Student: The target is a BlaI/MecI/CopY family transcriptional regulator from Eubacteriales.

Target sequence: MEGTKENDVAHLFKKDLAARRWQAGQFSIRCKGVVPLMKRKKAHQLTNSELILMEILWQADHPLCRPEIISAAVNERGEPLFAVSSFHLLVNELLEKGYIKVTNGTGRGRKHARSYAPTLTRNQHFALQIVQSGNFAPMDIPDIVCSLLQYAKVDDASMVLHKIEEQAEQVTAAY

Starting nanobody: EVQLVESGGGVVQPGGSLRLSCVASRITVRINLLAWYRQTPGNQRDWLATITSDGLRSYADSVKGRFTVSRDNAKNTVYLQMNSLRPEDTALYYCRDLTFGYWGQGTLVTVSS

Co-folded model of the target and the binder:
């Protein structure tokens, strides 16, 4: 594997993925054949407002309190992305569904500023949604990865595949 | 569109102080929530402090009491005052706009005796 000495390739690869900016118009495409699906996990569907709140938390990479979330939840014109009066309902739903956790809420003294963090990273969340879909099998993973590369219009698929191989080897080394 | 530029990094002895600045170069971008991060070689970026447009400040436990974030709206600038610096504070320091996700280029802080 000649790529193992190219430390800079891994950084460029990570930078390219992090810097992506895409137009709307991405589509979900079935890879092959249609199979009957049984509905299994409707409880994990997020509303648009709940997803907006999750994206804010995932982007921050640290817990945020209510004023911070509200400050981040604006469009380019400064308009709220969700109704501020809905904040407590959204947070309570996400807590109940297990999508977020409280990080600074001590029970003692009630002193305060509750902060919220996701229970999974953004990538873990979306990977889990794929795995939990009906009729998923591990043998689907290569086809799903190829579809991701195609939809994301990745310039250098071999760099992506090399990085996946590196990470997978690190995981299996934990025998 | 937005360009965030950090400055004020340098070499300082343990126990010393530095003041970092983060200047937003495009006035049309609203900076409602800005945070400071740092990164050591081989590690992920660690969050340090956040400031809202209204001046609410939050800090990571590792820097609470030693670092202070502040802002000057007239200069479109956010500051990180770092006091009682330790060798483990040596890192590349970044600012980030948490509304739109933009990163600065980073400024290096070295704490060595």
């Amino acid at each position: 594997m000649e790529g193992t000495k190219e430390n800079d390739v891994a950084h460029l690869f990570k930078k390219d993925l992090a810097a992506r900016r895409w137009q709307a118009g991405q589509f979900s495409i079935r890879c092959k054949g249609v199979v009957p699906l049984m509905k299994r996990k409707k409880a994990h569907q997020l509303t648009n407002s709940e997803l907006i709140l999750m994206e804010i938390l995932w982007q921050a990479d640290h817990p945020l309190c209510r004023p911070e979330i509200i400050s981040a939840a604006v469009n380019e014109r400064g308009e709220p992305l969700f109704a501020v009066s809905s904040f407590h309902l959204l947070v309570n739903e996400l807590l109940e569904k297990g999508y977020i956790k409280v990080t600074n809420g001590t029970g003692r003294g009630r002193k305060h500023a509750r902060s919220y963090a996701p229970t999974l990273t953004r990538n873990q969340h979306f990977a889990l949604q794929i795995v939990q879909s009906g009729n998923f099998a591990p043998m689907d993973i290569p086809d799903i990865v190829c579809s991701l590369l195609q939809y994301a219009k990745v310039d250098d698929a071999s760099m992506v595949l090399h990085k996946i191989e590196e990470q997978a080897e690190q995981v299996t080394a934990a025998y | 569109e937005v360009q965030l530029v950090e400055s004020g990094g340098g070499v300082v002895q343990p126990g010393g102080s530095l003041r970092l600045s983060c200047v937003a170069s495009r006035i049309t971008v609203r900076i409602n929530l800005l945070a400071w991060y740092r990164q050591t070689p081989g590690n992920q970026r660690d969050w340090l402090a956040t400031i809202t447009s209204d001046g609410l400040r939050s800090y990571a436990d590792s820097v609470k009491g030693r670092f202070t974030v502040s802002r000057d709206n007239a200069k479109n600038t956010v500051y990180l005052q770092m006091n009682s610096l330790r060798p483990e504070d040596t890192a590349l320091y970044y600012c980030r706009d948490l509304t739109f996700g933009y990163w600065g280029q980073g400024t290096l802080v070295t704490v060595s005796s």

All structures and binding outcomes here are predicted rather than measured.

Numbering each chain sequentially, does the nanobody variant with Thr52 to Tyr, Leu56 to Tyr and Ser58 to Glu retain less affinity than the start?

Tutor: Yes, it is predicted to retain less, so the start remains the running best. Originally, Leu56 rests on target Pro67, while Thr52 packs against target Glu68 and Ser58 hydrogen-bonds to it. The variant cannot be placed reliably. Glu58 may repel Glu68, but its effect isn't isolated.

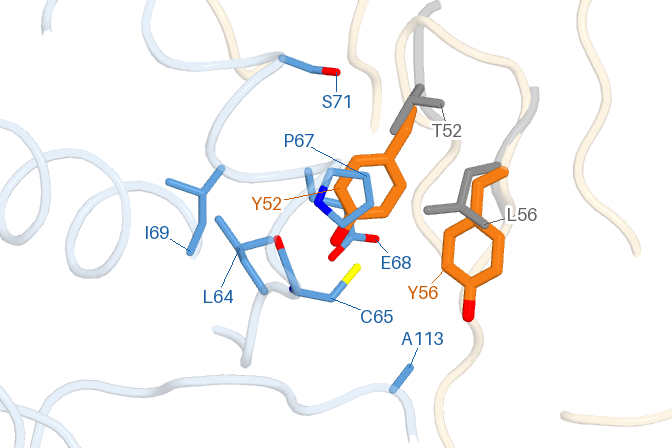
Thr52 to Tyr and Leu56 to Tyr on the earlier pose near target Pro67 and Glu68, with old side chains gray, new ones orange and target residues blue. Each close-up shows one of several predicted models, with close polar atoms joined by dashes; the description keeps to bonds found in a majority of the models.

Student: How does the variant with Ser58 to Ala and Phe100 to Trp bind?

Tutor: Far more weakly than the running best, by prediction, and its pose is uncertain. Alanine lacks the hydroxyl that bonds to target Glu68, and tryptophan may not fit where Phe100 meets target Asn75 and Glu76.

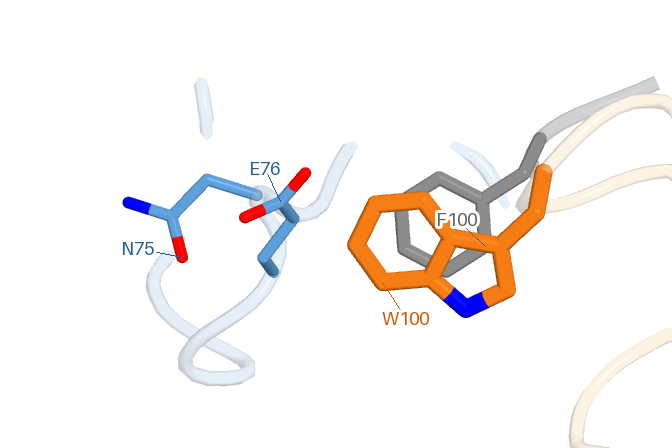
Phe100 to Trp, overlaid on the earlier pose beside target Asn75 and Glu76.

Student: Any binding benefit from Phe100 to Leu?

Tutor: No predicted benefit and no harm, so Phe100 stays. Leucine keeps target Glu76 but loses Asn75, while binder Trp47 picks up target Thr106. An aromatic ring seems dispensable in this design.

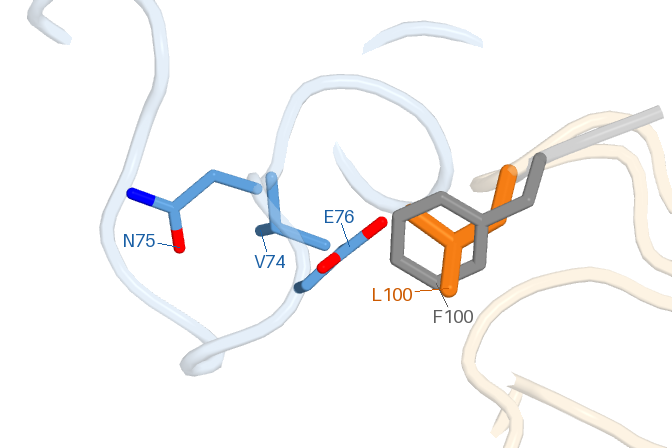
Phe100 to Leu beside target Val74, Asn75 and Glu76.

Student: Does the Gly101 to Gln variant retain less affinity?

Tutor: No, it is predicted to hold more and becomes the running best. Glycine only grazes target Gln59, whereas glutamine packs against it and hydrogen-bonds, plausibly because amides make good partners. The binder shifts: Tyr37 gains a hydrogen bond and Arg96 a salt bridge to target Asp61, and Leu33 reaches target Ser71. In exchange, target Gln59 loses its packing with binder Arg96 and its bond to the Leu98 backbone.

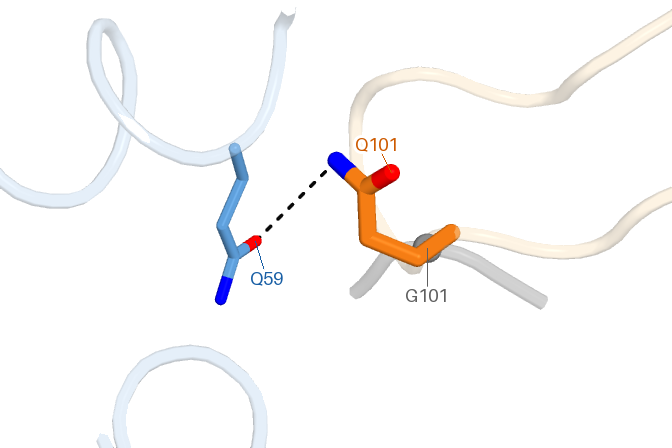
Gly101 to Gln beside target Gln59.

Student: Describe how the Leu33 to Arg variant binds compared with the running best.

Tutor: Its predicted binding is far weaker, so Leu33 stays. Leucine lies against target Glu68 and Ser71, while arginine yields no dependable pose. Despite the nearby acid, a long, charged side chain probably fits poorly here.

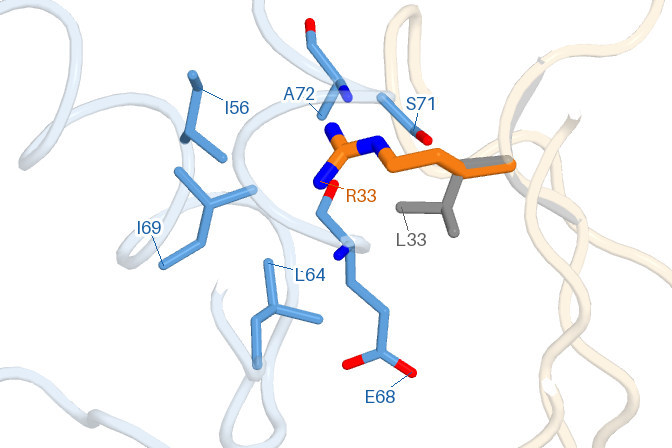
Leu33 to Arg, overlaid on the earlier pose near target Glu68, Ser71 and Ala72.

Student: Any benefit from Asn32 to Pro with Leu56 to Tyr?

Tutor: Yes, a predicted benefit, and both carry forward. Proline settles against target Ser71 and Val74, which asparagine only brushed. Tyrosine keeps leucine's contact with target Pro67 and adds Cys65 and Glu68, and binder Val29 meets target Arg77. Broader packing likely helps, though neither mutation can take sole credit.

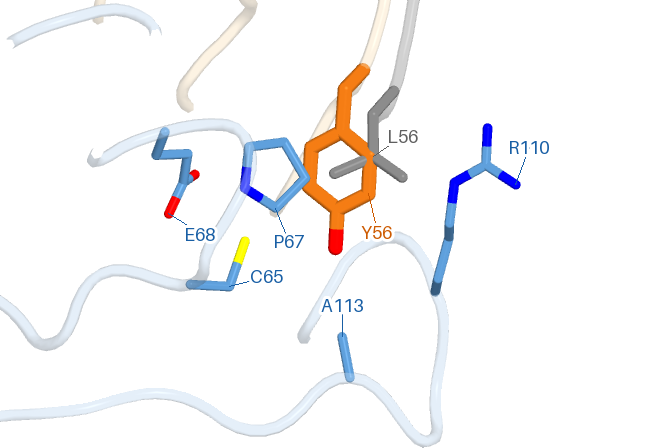
Leu56 to Tyr beside target Cys65, Pro67 and Glu68.

Student: Does the variant with Val29 to Arg, Ser53 to Leu and Thr99 to Pro retain less affinity?

Tutor: No, it holds more in the prediction and becomes the running best. Val29 lay against target Glu76 and Arg77; arginine forms a salt bridge with Glu76 and hydrogen-bonds to its backbone. Position 53, previously without a steady partner, bonds through its own backbone to target Ser71. Pro99 gives up threonine's bond to the Ser71 backbone but stays against target Ala72. Charge pairing is a plausible contributor, though the mutations arrive together.

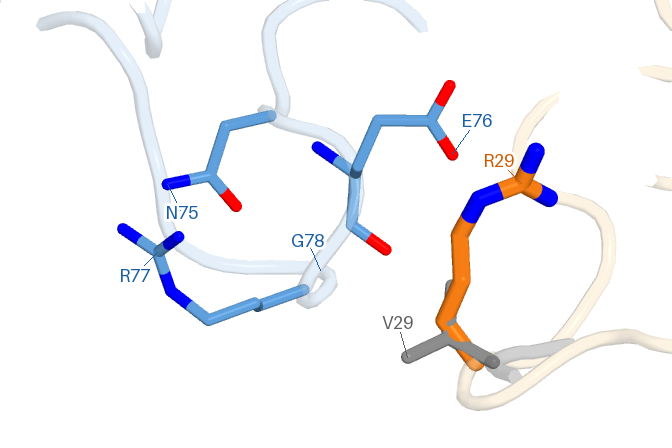
Val29 to Arg beside target Glu76 and Arg77.

Student: How does binding compare with Arg29 to Lys and Thr50 to His?

Tutor: It is predicted to be weaker, so neither is kept. Lysine preserves the charge yet hardly reaches target Glu76, suggesting that arginine's reach and hydrogen bonding matter. Histidine keeps threonine's partners, target His62 and Glu68, and adds a bond to Glu68. But the binder moves, and Leu53 loses its bond to target Ser71.

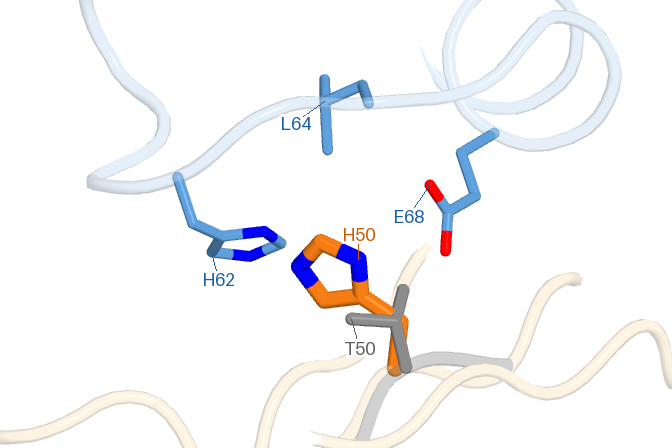
Thr50 to His beside target His62, Leu64 and Glu68.

Student: Any benefit from Pro99 to Gly with Gln101 to Ile?

Tutor: None. The pair is a large predicted liability. Glycine nearly abandons proline's contact with target Ala72 and may loosen the loop. Isoleucine still touches target Gln59 but has no amide to offer. The pose changes, separating binder Leu98 from target Ala60 and binder Phe100 from target Val74.

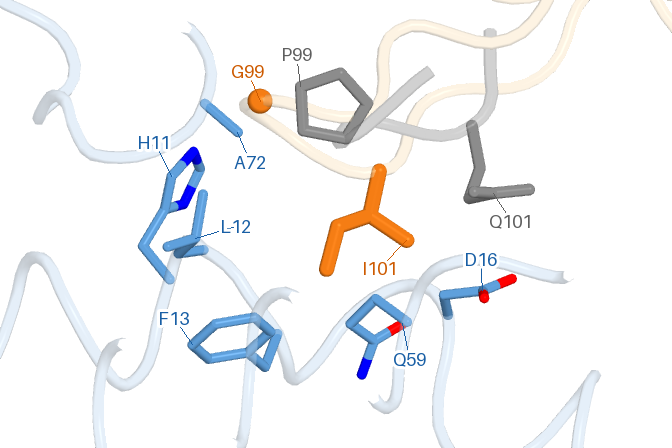
Pro99 to Gly and Gln101 to Ile near target Ala72 and Gln59.

Student: Does the variant with Ser58 to Lys and Phe100 to Met retain less affinity?

Tutor: Yes, far less is predicted. Lysine replaces serine's hydrogen bond to target Glu68 with a salt bridge, and bonds to target Ser115 and the Pro63 backbone. Methionine keeps target Asn75 and Glu76 but loses His11 and Val74, which Phe100 now reaches. Binder Thr52 also slips off target Pro67 and Glu68. New polar contacts apparently cannot make up for the disturbed fit.

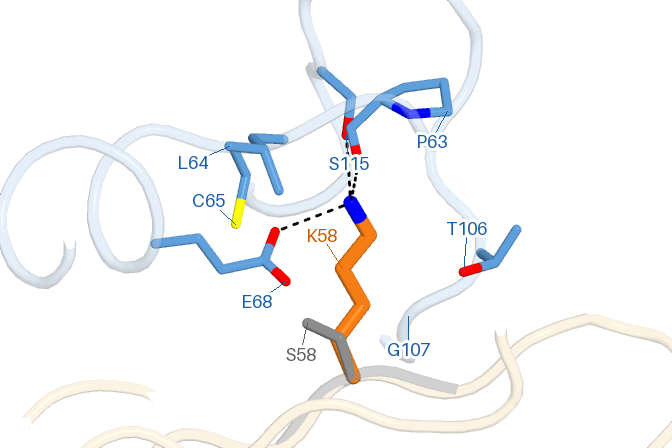
Ser58 to Lys near target Pro63, Glu68 and Ser115, with the old binder laid onto the new pose.

Student: Describe how the Thr28 to Ser variant binds.

Tutor: It is expected to bind much as the running best does, and Thr28 stays. Both residues merely skim target Glu76, so the methyl group probably matters little.

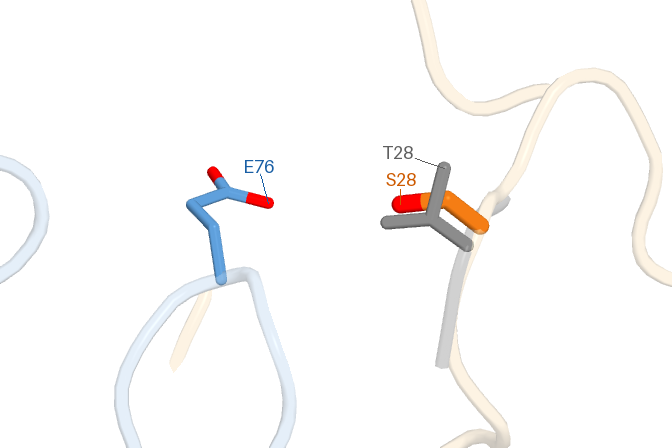
Thr28 to Ser near target Glu76.

Student: Any binding benefit from Ser58 to Thr?

Tutor: No benefit or harm is predicted, and Ser58 stays. Threonine preserves the hydrogen bond to target Glu68 and packs against it, while binder Thr50 loses that packing. Either small hydroxyl side chain seems to serve.

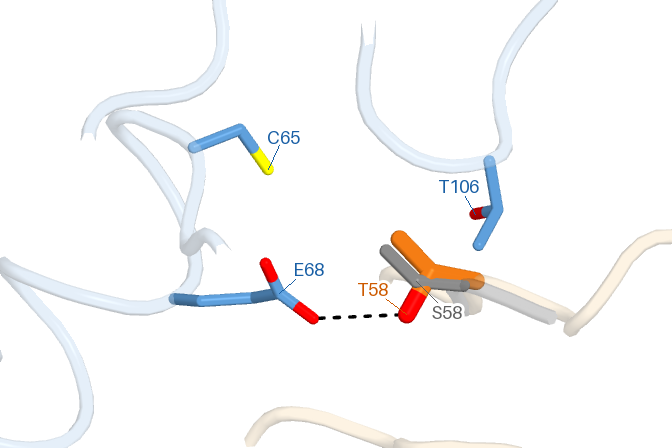
Ser58 to Thr beside target Cys65, Glu68 and Thr106.

Student: Does the variant with Tyr56 to Glu and Pro99 to Leu retain less affinity?

Tutor: Yes, far less by prediction, with no trustworthy pose. Tyr56 covered target Cys65 and Pro67, and Pro99 sat against target Ala72. Glutamate would put a negative charge near target Glu68, and leucine may alter the loop's shape. Either could be responsible.

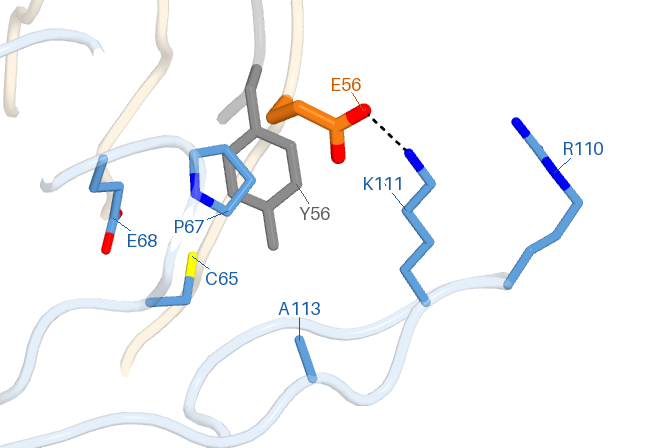
Tyr56 to Glu near target Cys65, Pro67 and Glu68.

Student: How does the Thr50 to Phe variant compare with the running best?

Tutor: Its modelled binding is far weaker. The ring contacts target His62, Leu64 and Glu68 but cannot make threonine's hydrogen bond to His62. The binder shifts, and its Trp47 loses a bond to His62 too. Bulk seems a poor trade for this polar arrangement.

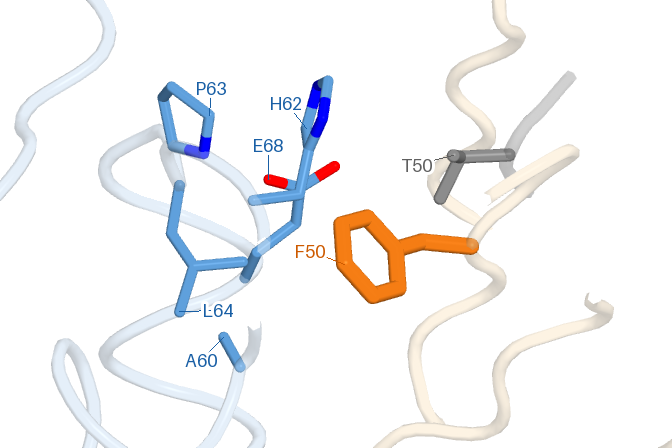
Thr50 to Phe beside target His62, Leu64 and Glu68.

Student: Any benefit from Arg29 to Gly, Leu53 to Arg and Tyr56 to Trp?

Tutor: None. Together they are a predicted liability. Glycine forfeits arginine's hold on target Glu76, and position 53 loses its backbone bond to target Ser71 as the pose moves. Tryptophan keeps target Cys65 and Pro67 and adds Glu68, so the other two mutations are likelier causes.

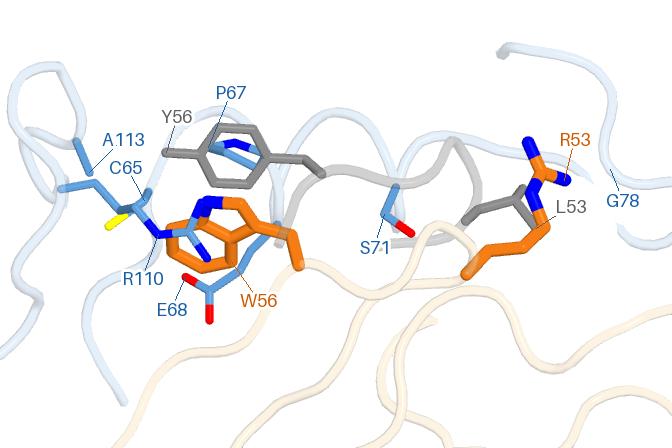
Leu53 to Arg and Tyr56 to Trp near target Cys65, Pro67, Glu68 and Ser71.

Student: Does the variant with Arg29 to Val and Leu98 to Val retain less affinity?

Tutor: Yes, its computed affinity is lower. Val29 leans on target Arg77 instead of pairing with Glu76, while Val98 touches target Ala60 as leucine did. The binder repositions, taking Thr52 off target Pro67 and breaking Leu53's bond to target Ser71. This again points to Arg29 without isolating it.

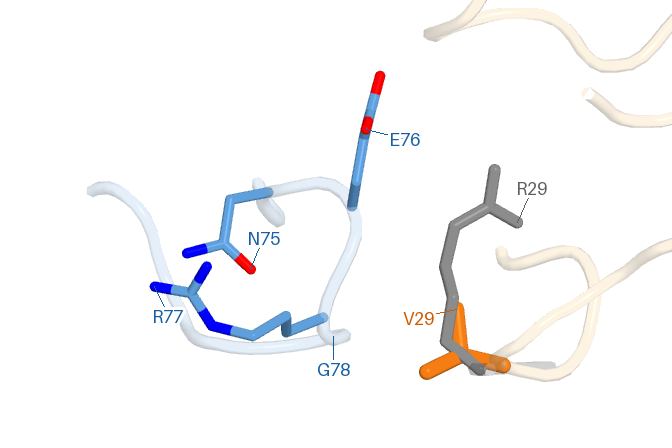
Arg29 to Val beside target Glu76 and Arg77.

Student: Describe binding with Leu33 to Pro, Phe100 to Val and Tyr102 to Trp.

Tutor: It is predicted to be far weaker, and no clear pose emerges. Leu33 lay against target Glu68 and Ala72, and Phe100 spanned target His11 and Val74 through Glu76, while Tyr102 scarcely met Glu76. Proline may distort the backbone and valine may be too short, but there are no reliable new contacts to settle it.

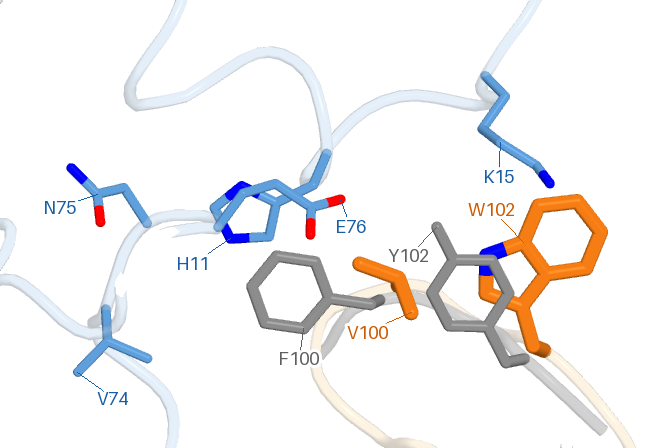
Phe100 to Val and Tyr102 to Trp, overlaid on the earlier pose near target His11, Val74 and Glu76.

Student: Any benefit from Leu33 to Met with Phe100 to Ile?

Tutor: None. They are a large predicted liability and leave the binder's placement unresolved. Both remain hydrophobic, so shape may matter where Leu33 meets target Glu68 and Ala72, where Phe100 meets the target loop around Asn75, or at both sites.

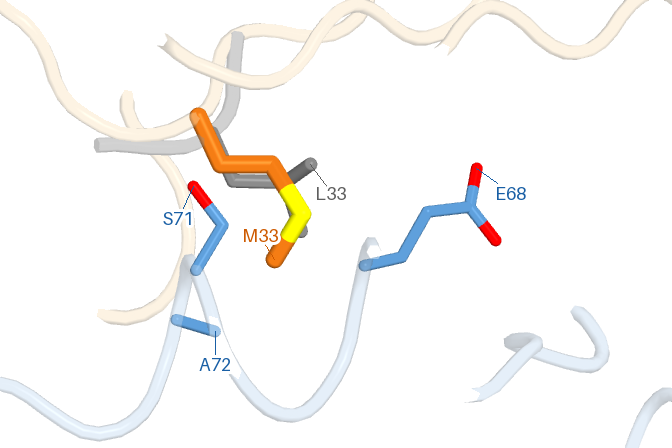
Leu33 to Met, overlaid on the earlier pose near target Glu68, Ser71 and Ala72.

Student: Which design is best overall?

Tutor: The one carrying Val29 to Arg, Asn32 to Pro, Ser53 to Leu, Leu56 to Tyr, Thr99 to Pro and Gly101 to Gln. It is predicted to bind far better than the start, with moderate confidence in its interface.

Its sequence: EVQLVESGGGVVQPGGSLRLSCVASRITRRIPLLAWYRQTPGNQRDWLATITLDGYRSYADSVKGRFTVSRDNAKNTVYLQMNSLRPEDTALYYCRDLPFQYWGQGTLVTVSS

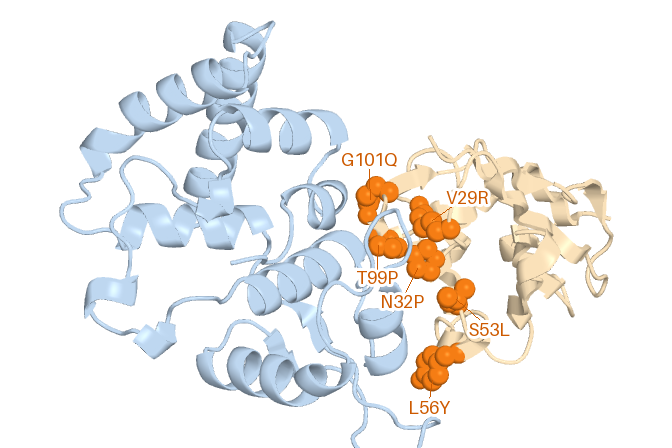
The whole complex, with the target pale blue, the binder pale orange and side chains that differ from the start as orange spheres.

Student: What does this target want from a binder?

Tutor: The predictions favor polar partners for its acids: binder Arg29 for target Glu76, Arg96 for target Asp61, and serine or threonine at 58 for target Glu68. They also favor binder Trp47 and a compact Thr50 bonding to target His62, and Gln101 against target Gln59, the only gain traced to a single mutation.

Around these, they favor close packing: binder Pro32 on target Val74, Leu33 and Pro99 on target Ala72, Tyr56 on target Cys65 and Pro67, and Phe100 on target His11 and Val74 through Glu76, although leucine is tolerated at 100 in the starting design.

They argue against arginine at binder position 33 and phenylalanine at 50. Less certainly, since those mutations come in combinations, they disfavor replacing Arg29 or Pro99, other substitutes for Leu33, an acid at 56, and either charge at 58.